The starting design is a nanobody that finds no well-defined seat on its target, a winged helix-turn-helix domain-containing protein from Serratia. All structures and binding effects here come from prediction, not measurement.

Target: MMTDSREEKLYGFIINGNVQLDIANRRLSRFYSPTEKSALFAYVMLNKTMLQLLIYLLENACRNEISSKEDILRHLWDEQEDFSSNQRLWQVMKELKLKLKAIELPSDFIVSIKGKGYSVKEYSIVALFYK

Starting binder: EVQLVESGGGLVQAGGSLRLSCAASGFTSSPLVTYWYRQAPGKEREWVAAIFPLGGTFYADSVKGRFTISRDNSKNTVYLQMNSLKPEDTAVYYCNVVVPAGPRKVENYWGQGTQVTVSS

A model of the two together, with the target as the first chain:
């Protein structure tokens, strides 16, 4: 949701009301209510590439769009799809999924869509912009 | 040097309102989350509300709909607006800021607390 694309700057996402992606700090945090766990939160740090991948997936999810491998590779590395770039994407995706698992997001949070790419499963995703 | 200072507590009649403040200074790391907790006499400290740096908020069931946590980044201050206060809300209210302290490690900072007393 934008009032003017030149004036809006994305700074984070809220996912399912209890997970935050803090872009400036490259940090993904989850709040647990006391009824879920005795610990009230968890967090993980993302490297630059994992962060950029996650942002891209979440932005497309906000628009109800699937993220194709070709578009992801172009976005992240300005590369065409080949064996080397597919392996690099696979490794970054694997590492990102481990980070998501560490804050107990469901294993199916990022879904591979055969022949199309990746999407984020039906979760409440709210993009956050500076005014 | 890190400081957390709570203020805004006091004596109020049931049904009344108070706004607590937690002013933070001296932090070198960006907070992961800020909490309000409270402790009534003879009871364990209990969680009341949470705010993430990006504005997500969460509440204990006992205060949901009556309390609102918010933040003013320009003042490095987190607020707890408490409406429709009940005698059961009587407690010392504490601000707790959690920051990273290394891989998978956190550091907790606590204020000294501010007394809220709700008379019937």
């Amino acid at each position: 949701m934008m009032t003017d694309s030149r004036e809006e700057k994305l700074y984070g996402f809220i996912i399912n009301g209890n997970v935050q992606l803090d872009i400036a700090n490259r940090r993904l945090s989850r709040f647990y209510s006391p009824t879920e766990k005795s610990a009230l939160f968890a967090y993980v740090m993302l490297n630059k590439t994992m962060l950029q991948l996650l942002i891209y997936l979440l932005e497309n999810a906000c628009r109800n769009e699937i993220s194709s491998k070709e578009d992801i590779l172009r976005h992240l590395w300005d590369e065409q799809e080949d064996f080397s770039s597919n392996q690099r994407l696979w490794q970054v995706m694997k590492e990102l999924k481990l980070k998501l698992k560490a804050i107990e997001l469901p294993s199916d949070f990022i879904v591979s869509i055969k022949g199309k790419g990746y999407s984020v499963k039906e979760y409440s995703i709210v993009a956050l912009f500076y005014k | 040097e890190v400081q957390l200072v709570e203020s805004g507590g006091g004596l109020v009649q049931a049904g009344g309102s108070l706004r607590l403040s937690c002013a933070a200074s001296g932090f070198t790391s960006s907070p992961l989350v800020t909490y309000w907790y409270r402790q009534a006499p003879g009871k364990e400290r209990e969680w009341v509300a949470a705010i993430f740096p990006l504005g997500g908020t969460f509440y204990a069931d006992s205060v949901k709909g009556r309390f609102t946590i918010s933040r003013d980044n320009s003042k490095n201050t987190v607020y707890l607006q408490m409406n429709s206060l009940k005698p059961e809300d009587t407690a010392v209210y504490y601000c707790n800021v959690v920051v990273p302290a290394g891989p998978r490690k956190v550091e907790n900072y606590w204020g000294q607390g501010t007394q809220v007393t709700v008379s019937s």

Numbering runs sequentially along each chain, without an antibody scheme. Each candidate is built on the template, the best design so far, and its edits carry forward only where stated.

## Candidate 1: CDR1 and CDR2

The binder takes S30→D + L32→N + F52→W + L54→Y, at positions with no assignable contacts. This is likely a setback. The placement stays uncertain, so there is no structural explanation to offer.

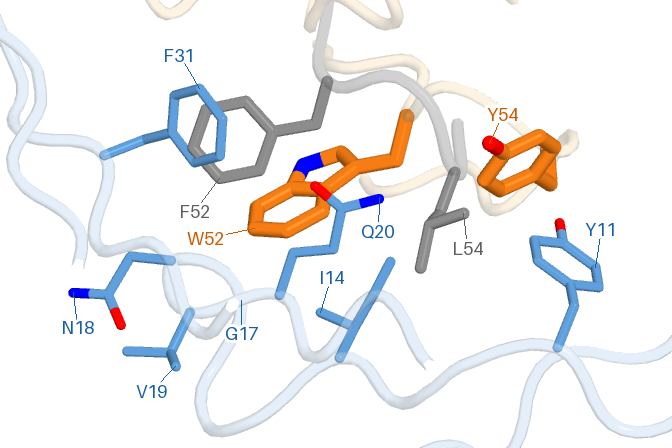
Binder edits L54→Y + F52→W near target Y11, Q20 and F31, with old side chains gray, new ones orange and target residues blue. These views use one predicted model apiece and draw its polar contacts as dashes; the discussion ignores those that don't recur across predictions.

## Candidate 2: position 104

R104→E reverses a charge in CDR3, where the arginine has no identifiable partner. The edit is predicted to make the nanobody bind better, and this becomes the template. A pose emerges in which binder E104 forms a salt bridge with target K99, rests against V44 and makes a backbone hydrogen bond to Y43. An acid probably suits a spot where the lysine would repel arginine.

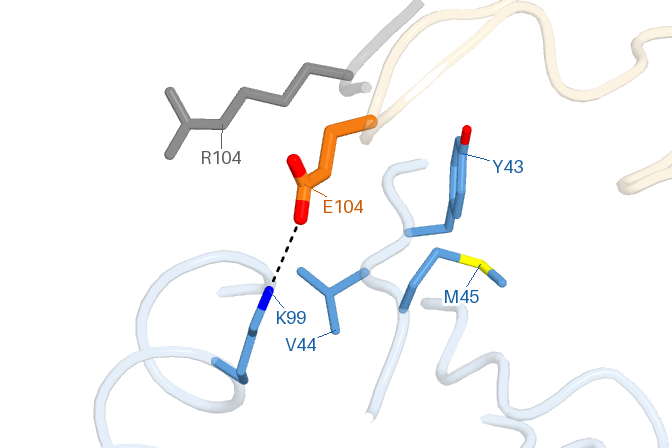
Binder edit R104→E beside target Y43, V44, M45 and K99.

## Candidate 3: all three loops

Next is Y35→W + P53→G + G102→T + P103→E. Binder Y35 lies against target F31 and A39, P53 grazes Q20 and R27, G102 has a backbone hydrogen bond to Y43, and P103 brushes that tyrosine. With these edits in, predicted affinity falls. The pose becomes uncertain, perhaps because removing two prolines loosens the loops.

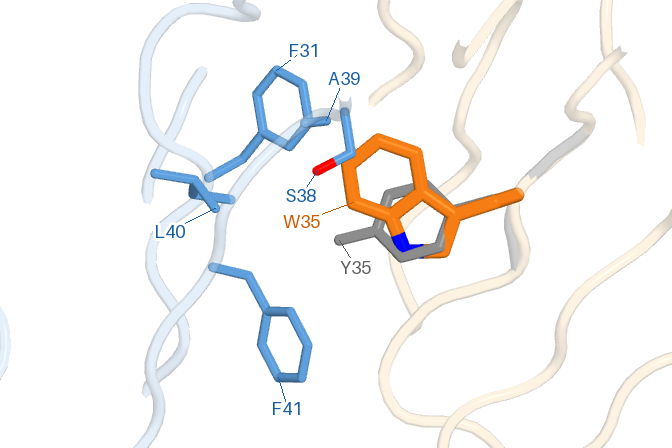
Binder edit Y35→W, laid onto the template's pose, near target F31, A39 and F41.

## Candidate 4: around target Y43

In L32→M + F58→V + P100→V + K105→E, binder L32, P100 and K105 all start in contact with target Y43. L32 also meets target R27 and F41, while F58 covers G17, N18 and F31. The modelled complex seems more loosely bound. No clear placement survives; disturbed packing around target Y43 is one possible cause.

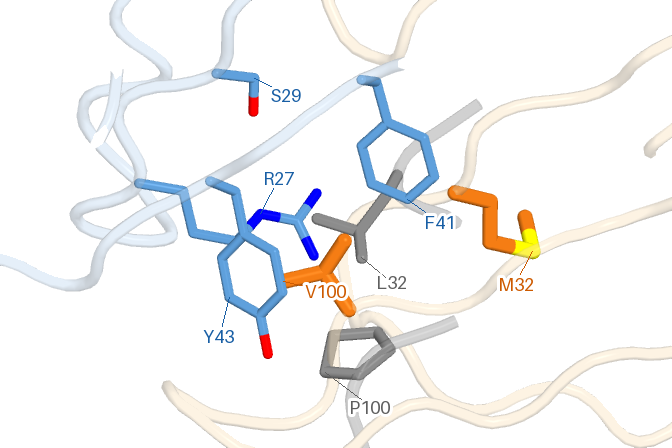
Binder edits L32→M + P100→V, laid onto the template's pose, near target R27, F41 and Y43.

## Candidate 5: two leucines and two acids

S30→E + L32→M + L54→F + K105→D revisits binder L32 and K105, both at target Y43. Binder S30 skims target N25 and R27, and L54 nestles among Y11, Q20, D22 and L128. The nanobody is now expected to bind much less readily. Without a reliable pose, no single edit can be blamed.

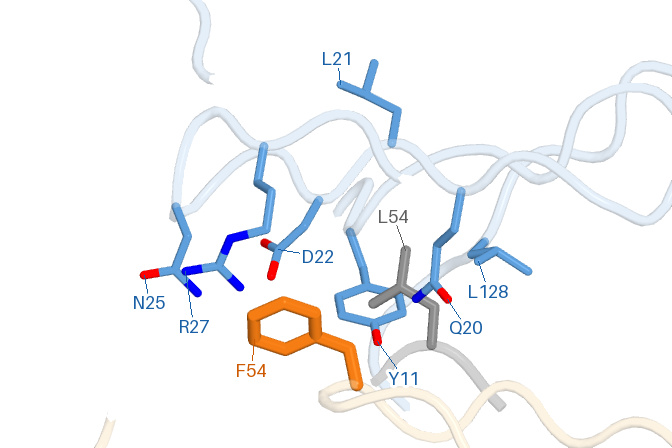
Binder edit L54→F among target Y11, Q20, D22 and L128.

## Candidate 6: larger side chains

Here the edits are F52→W + F58→Y + V98→M + K105→W. Both binder phenylalanines lean on target F31, V98 grazes F41, and K105 has a backbone hydrogen bond to Y43. This variant is predicted to be a far weaker binder than the template. It has no settled position, and four enlargements may overcrowd the interface.

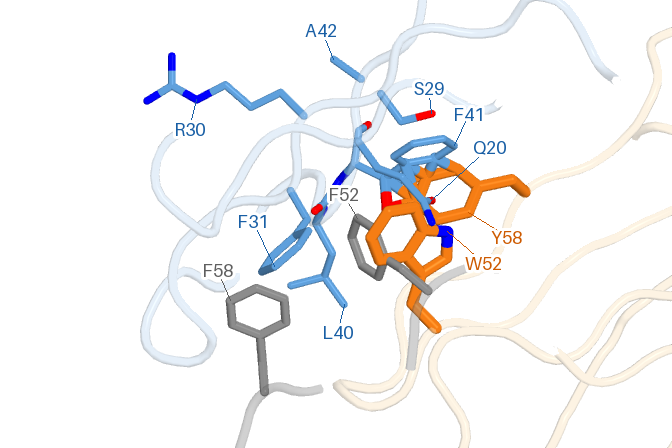
Binder edits F52→W + F58→Y near target Q20, F31 and F41.

## Candidate 7: around target F31 and F41

In V33→Y + F52→N + F58→L + Y59→R, binder V33 and F52 start against target F41, F52 and F58 touch F31, and Y59 has no regular partner. The set is likely a major setback. The pose is unresolved, plausibly because nonpolar cover for the target's rings is disrupted.

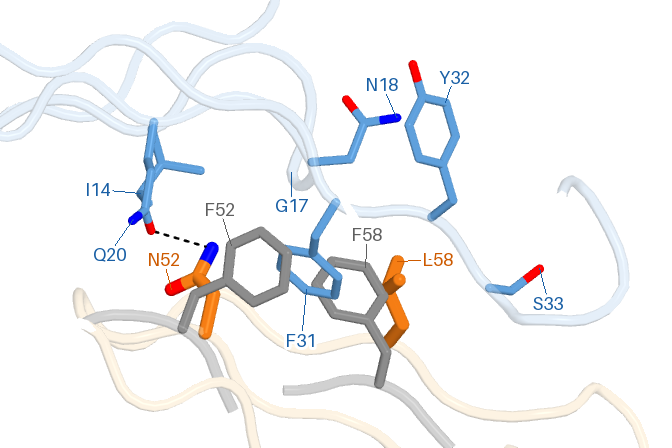
Binder edits F52→N + F58→L near target N18, Q20 and F31.

## Candidate 8: CDR2 and CDR3

The binder takes P53→V + F58→L + G102→R + K105→R. Its P53 skims target Q20 and R27, F58 covers G17, N18 and F31, and G102 and K105 make backbone hydrogen bonds to Y43. The edits are computed to improve binding, and all four enter the template.

Both arginines keep the backbone bonds, V53 remains peripheral and L58 has no lasting contact. Binder G55 and E104 gain hydrogen bonds to target Q20 and M45 respectively, while binder W47 leaves target F31 and F52 leaves Q20. The added bonds may outweigh the lost packing.

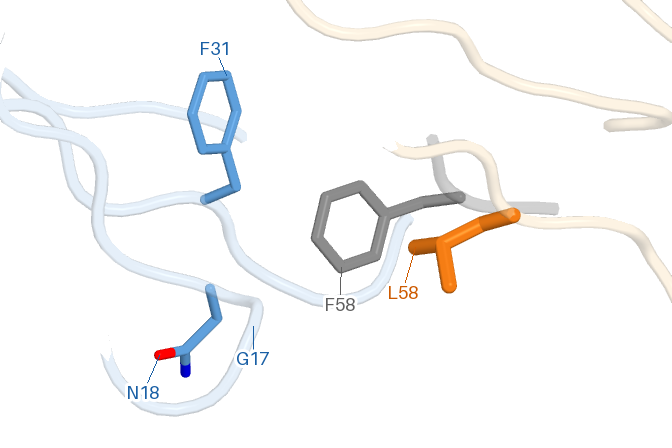
Binder edit F58→L beside target G17, N18 and F31.

## Candidate 9: CDR1 and CDR3

Next comes Y35→S + R102→G + P103→D + V106→I. Binder Y35 now only brushes target P34 and L40; the other three meet target Y43, with V106 also on F41. Predicted affinity rises sharply, making this the template.

Binder I106 lies on target Y43, S35 and G102 make glancing contacts, and D103 makes none consistently. Elsewhere, binder W47, A50 and L58 settle onto target F31 and F52 regains Q20, although the backbone bonds from G55 to target Q20 and E104 to Y43 go. The small serine may let this face close around F31, but its effect is not isolated.

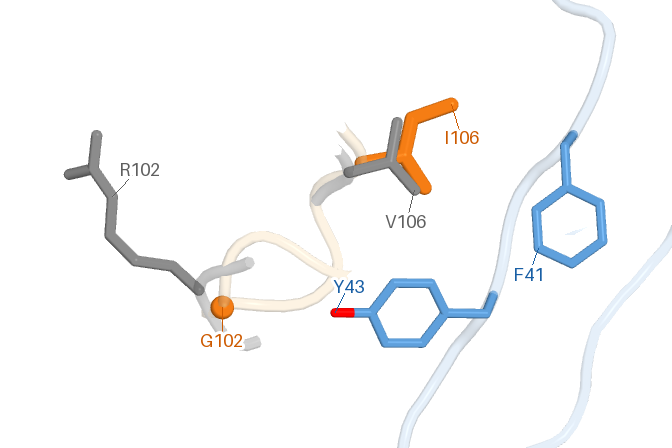
Binder edits V106→I + R102→G beside target F41 and Y43.

## Candidate 10: charges and a proline

In S29→L + L58→K + E104→Q + I106→P, binder S29 starts free, L58 covers target G17, N18 and F31, E104 pairs with K99, and I106 lies on Y43. The modelled complex seems much more loosely bound. No dependable pose remains. Losing the acid probably contributes, and proline may distort CDR3.

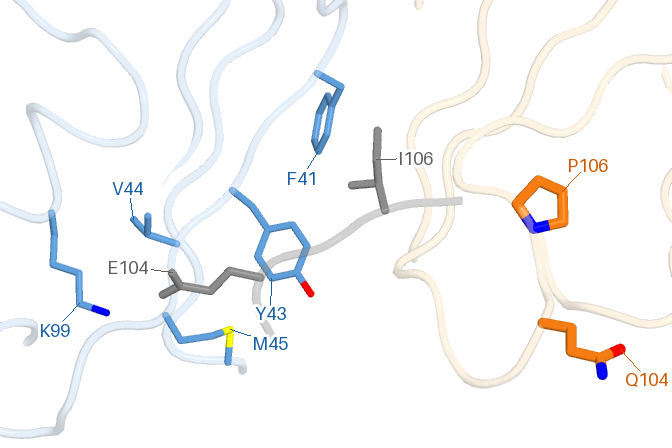
Binder edits E104→Q + I106→P, laid onto the template's pose, near target Y43, V44 and K99.

## Candidate 11: position 58

L58→H replaces the leucine lying over target G17, N18 and F31. The nanobody is now predicted to bind less readily. Histidine still touches N18 and F31 and adds a hydrogen bond to the G17 backbone, which may not repay the cost of partly burying a polar ring.

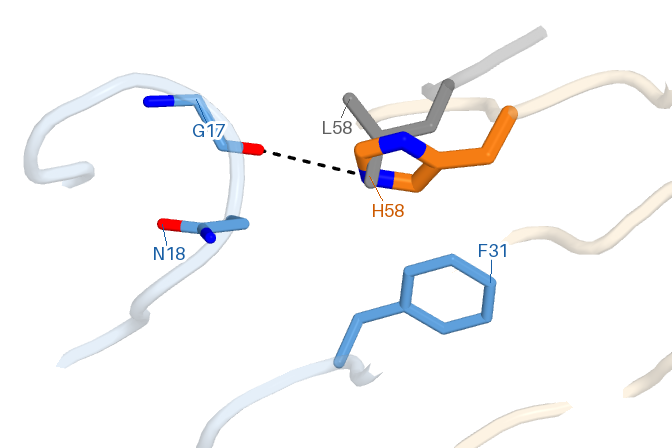
Binder edit L58→H beside target G17, N18 and F31.

## Candidate 12: position 54

L54→F, now alone, enlarges the side chain among target Y11, Q20, D22 and L128. The variant is computed to be a weaker binder than the template. Phenylalanine keeps all four neighbors and adds a backbone hydrogen bond to Q20, while binder F52 reaches target N18. These contacts do not explain the decline.

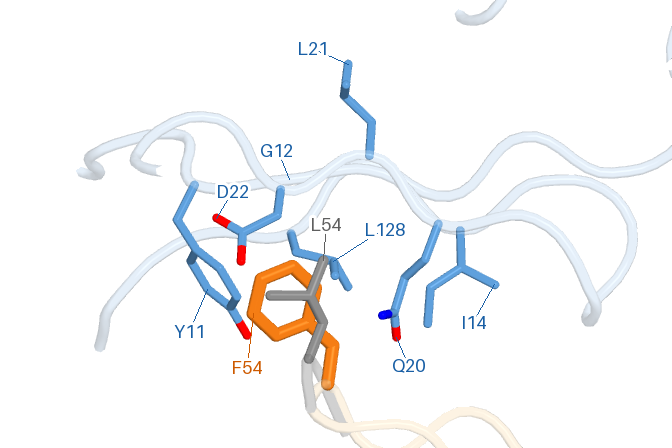
Binder edit L54→F surrounded by target Y11, Q20, D22 and L128.

## Candidate 13: position 55 and CDR3

G55→R + P100→A + A101→Y + G102→T alters an unengaged glycine and three binder residues along target Y43, of which only P100 presses firmly. This is likely a large setback. The binder shifts, gaining hydrogen bonds to target Q20, N25, R27 and Y43, but its W47 and A50 leave target F31 and its F52 leaves Q20. The new bonds apparently cannot compensate for the altered seating.

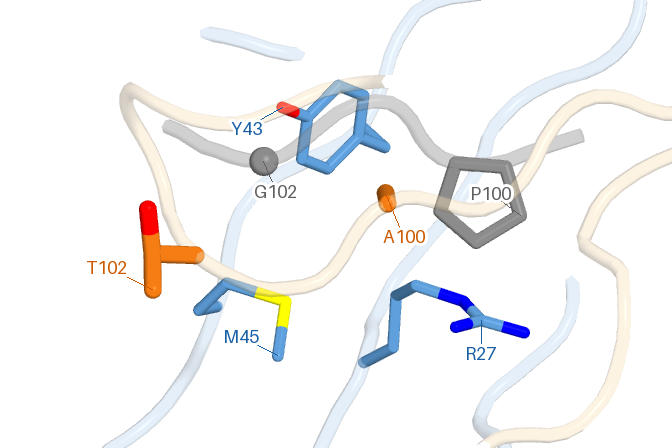
Binder edits P100→A + G102→T near target R27, Y43 and M45.

## Candidate 14: CDR2 and position 101

The edits are F52→Y + V53→R + L54→S + A101→W. Binder F52 rests on target Q20, F31 and F41, L54 occupies the Y11 and L128 patch, and V53 and A101 touch only lightly. The prediction is much worse binding. In a different pose, binder Y52 hydrogen-bonds to target R27 and S29, S54 moves to F31, W101 reaches K131 and R53 is unengaged. Losing the leucine may remove an anchor.

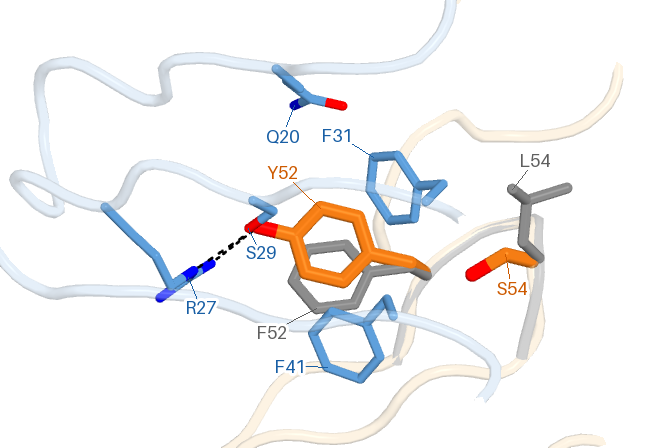
Binder edits F52→Y + L54→S near target Q20, R27, S29 and F31, with the old binder laid onto the new pose.

## Candidate 15: four aliphatic residues

L32→N + L54→G + L58→Y + I106→L changes binder L32 and I106 on target Y43, L54 on the Y11 patch and L58 on F31. Predicted affinity drops steeply. The binder can no longer be placed reliably, probably because several nonpolar contacts are disturbed together.

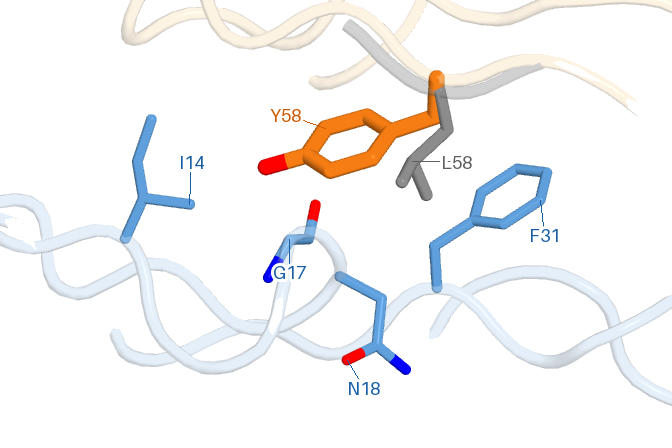
Binder edit L58→Y, laid onto the template's pose, near target G17, N18 and F31.

## Candidate 16: an amide at 104

E104→Q neutralizes the glutamate that pairs with target K99, lies on Y43 and V44, and hydrogen-bonds to the M45 backbone. The modelled complex seems less tightly bound. Glutamine keeps everything but the salt bridge and even adds a backbone bond to Y43, suggesting that the charge itself matters.

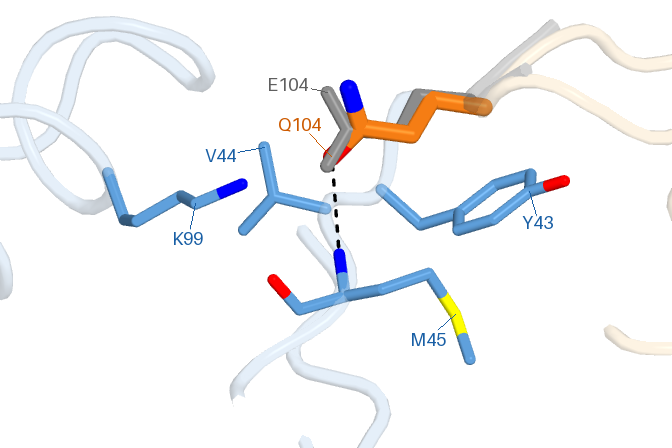
Binder edit E104→Q beside target Y43, V44, M45 and K99.

## Candidate 17: a base at 104

E104→R puts the original arginine in place of target K99's partner. The nanobody is now expected to bind far less readily. Arginine retains only the contact with target V44. The order of acid, then amide, then base fits an electrostatic preference set by the lysine.

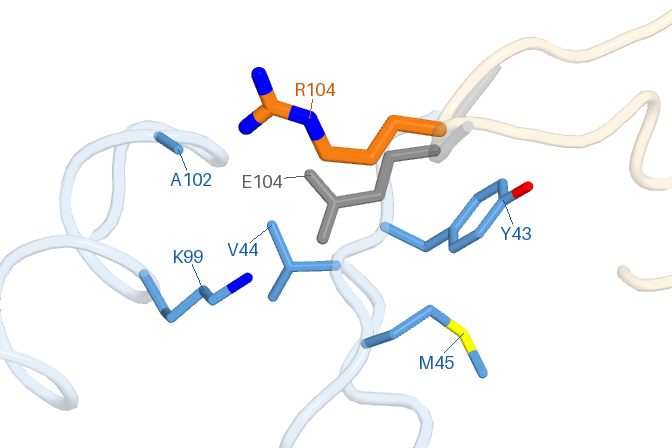
Binder edit E104→R near target V44, M45, K99 and A102.

## Candidate 18: position 52

F52→Y adds a hydroxyl to the ring resting on target Q20, F31 and F41. This variant is predicted to be a weaker binder than the template. Tyrosine keeps those neighbors, reaches target N18 and hydrogen-bonds to the N18 and F31 backbones. The contacts show no loss, though stripping water from the hydroxyl could be costly.

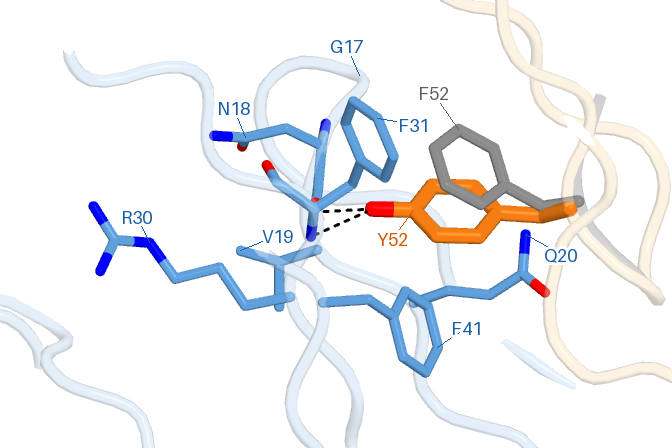
Binder edit F52→Y among target N18, Q20, F31 and F41.

## What the target wants

The best design is candidate 9, with a well-defined modelled interface and far better predicted binding than the start. Its net edits are Y35→S + P53→V + F58→L + P103→D + R104→E + K105→R + V106→I.

Final binder: EVQLVESGGGLVQAGGSLRLSCAASGFTSSPLVTSWYRQAPGKEREWVAAIFVLGGTLYADSVKGRFTISRDNSKNTVYLQMNSLKPEDTAVYYCNVVVPAGDERIENYWGQGTQVTVSS

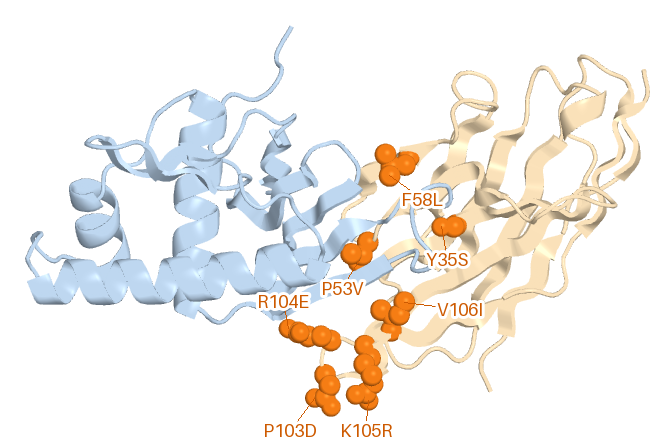
The final complex, with the target pale blue, the binder pale orange and side chains that differ from the start as orange spheres.

The predictions most clearly favor an acid at binder position 104, facing target K99. They also favor nonpolar side chains in CDR2: phenylalanine at 52 against target Q20, F31 and F41, leucine at 54 by Y11 and L128, and leucine at 58 over G17, N18 and F31.

Binder V33, W47, A50 and V98 complete the cover of the two target phenylalanines. Binder L32, P100 and I106 surround target Y43, which also takes a backbone hydrogen bond from R105. These choices, like serine at 35, belong to the favored design but are not tested singly.

The predictions argue against a neutral or positive residue at 104, polar rings at 52 or 58, a bulkier ring at 54, and remodelling several packing residues at once. Extra hydrogen bonds alone are a poor guide, since several candidates gain them and still lose predicted affinity.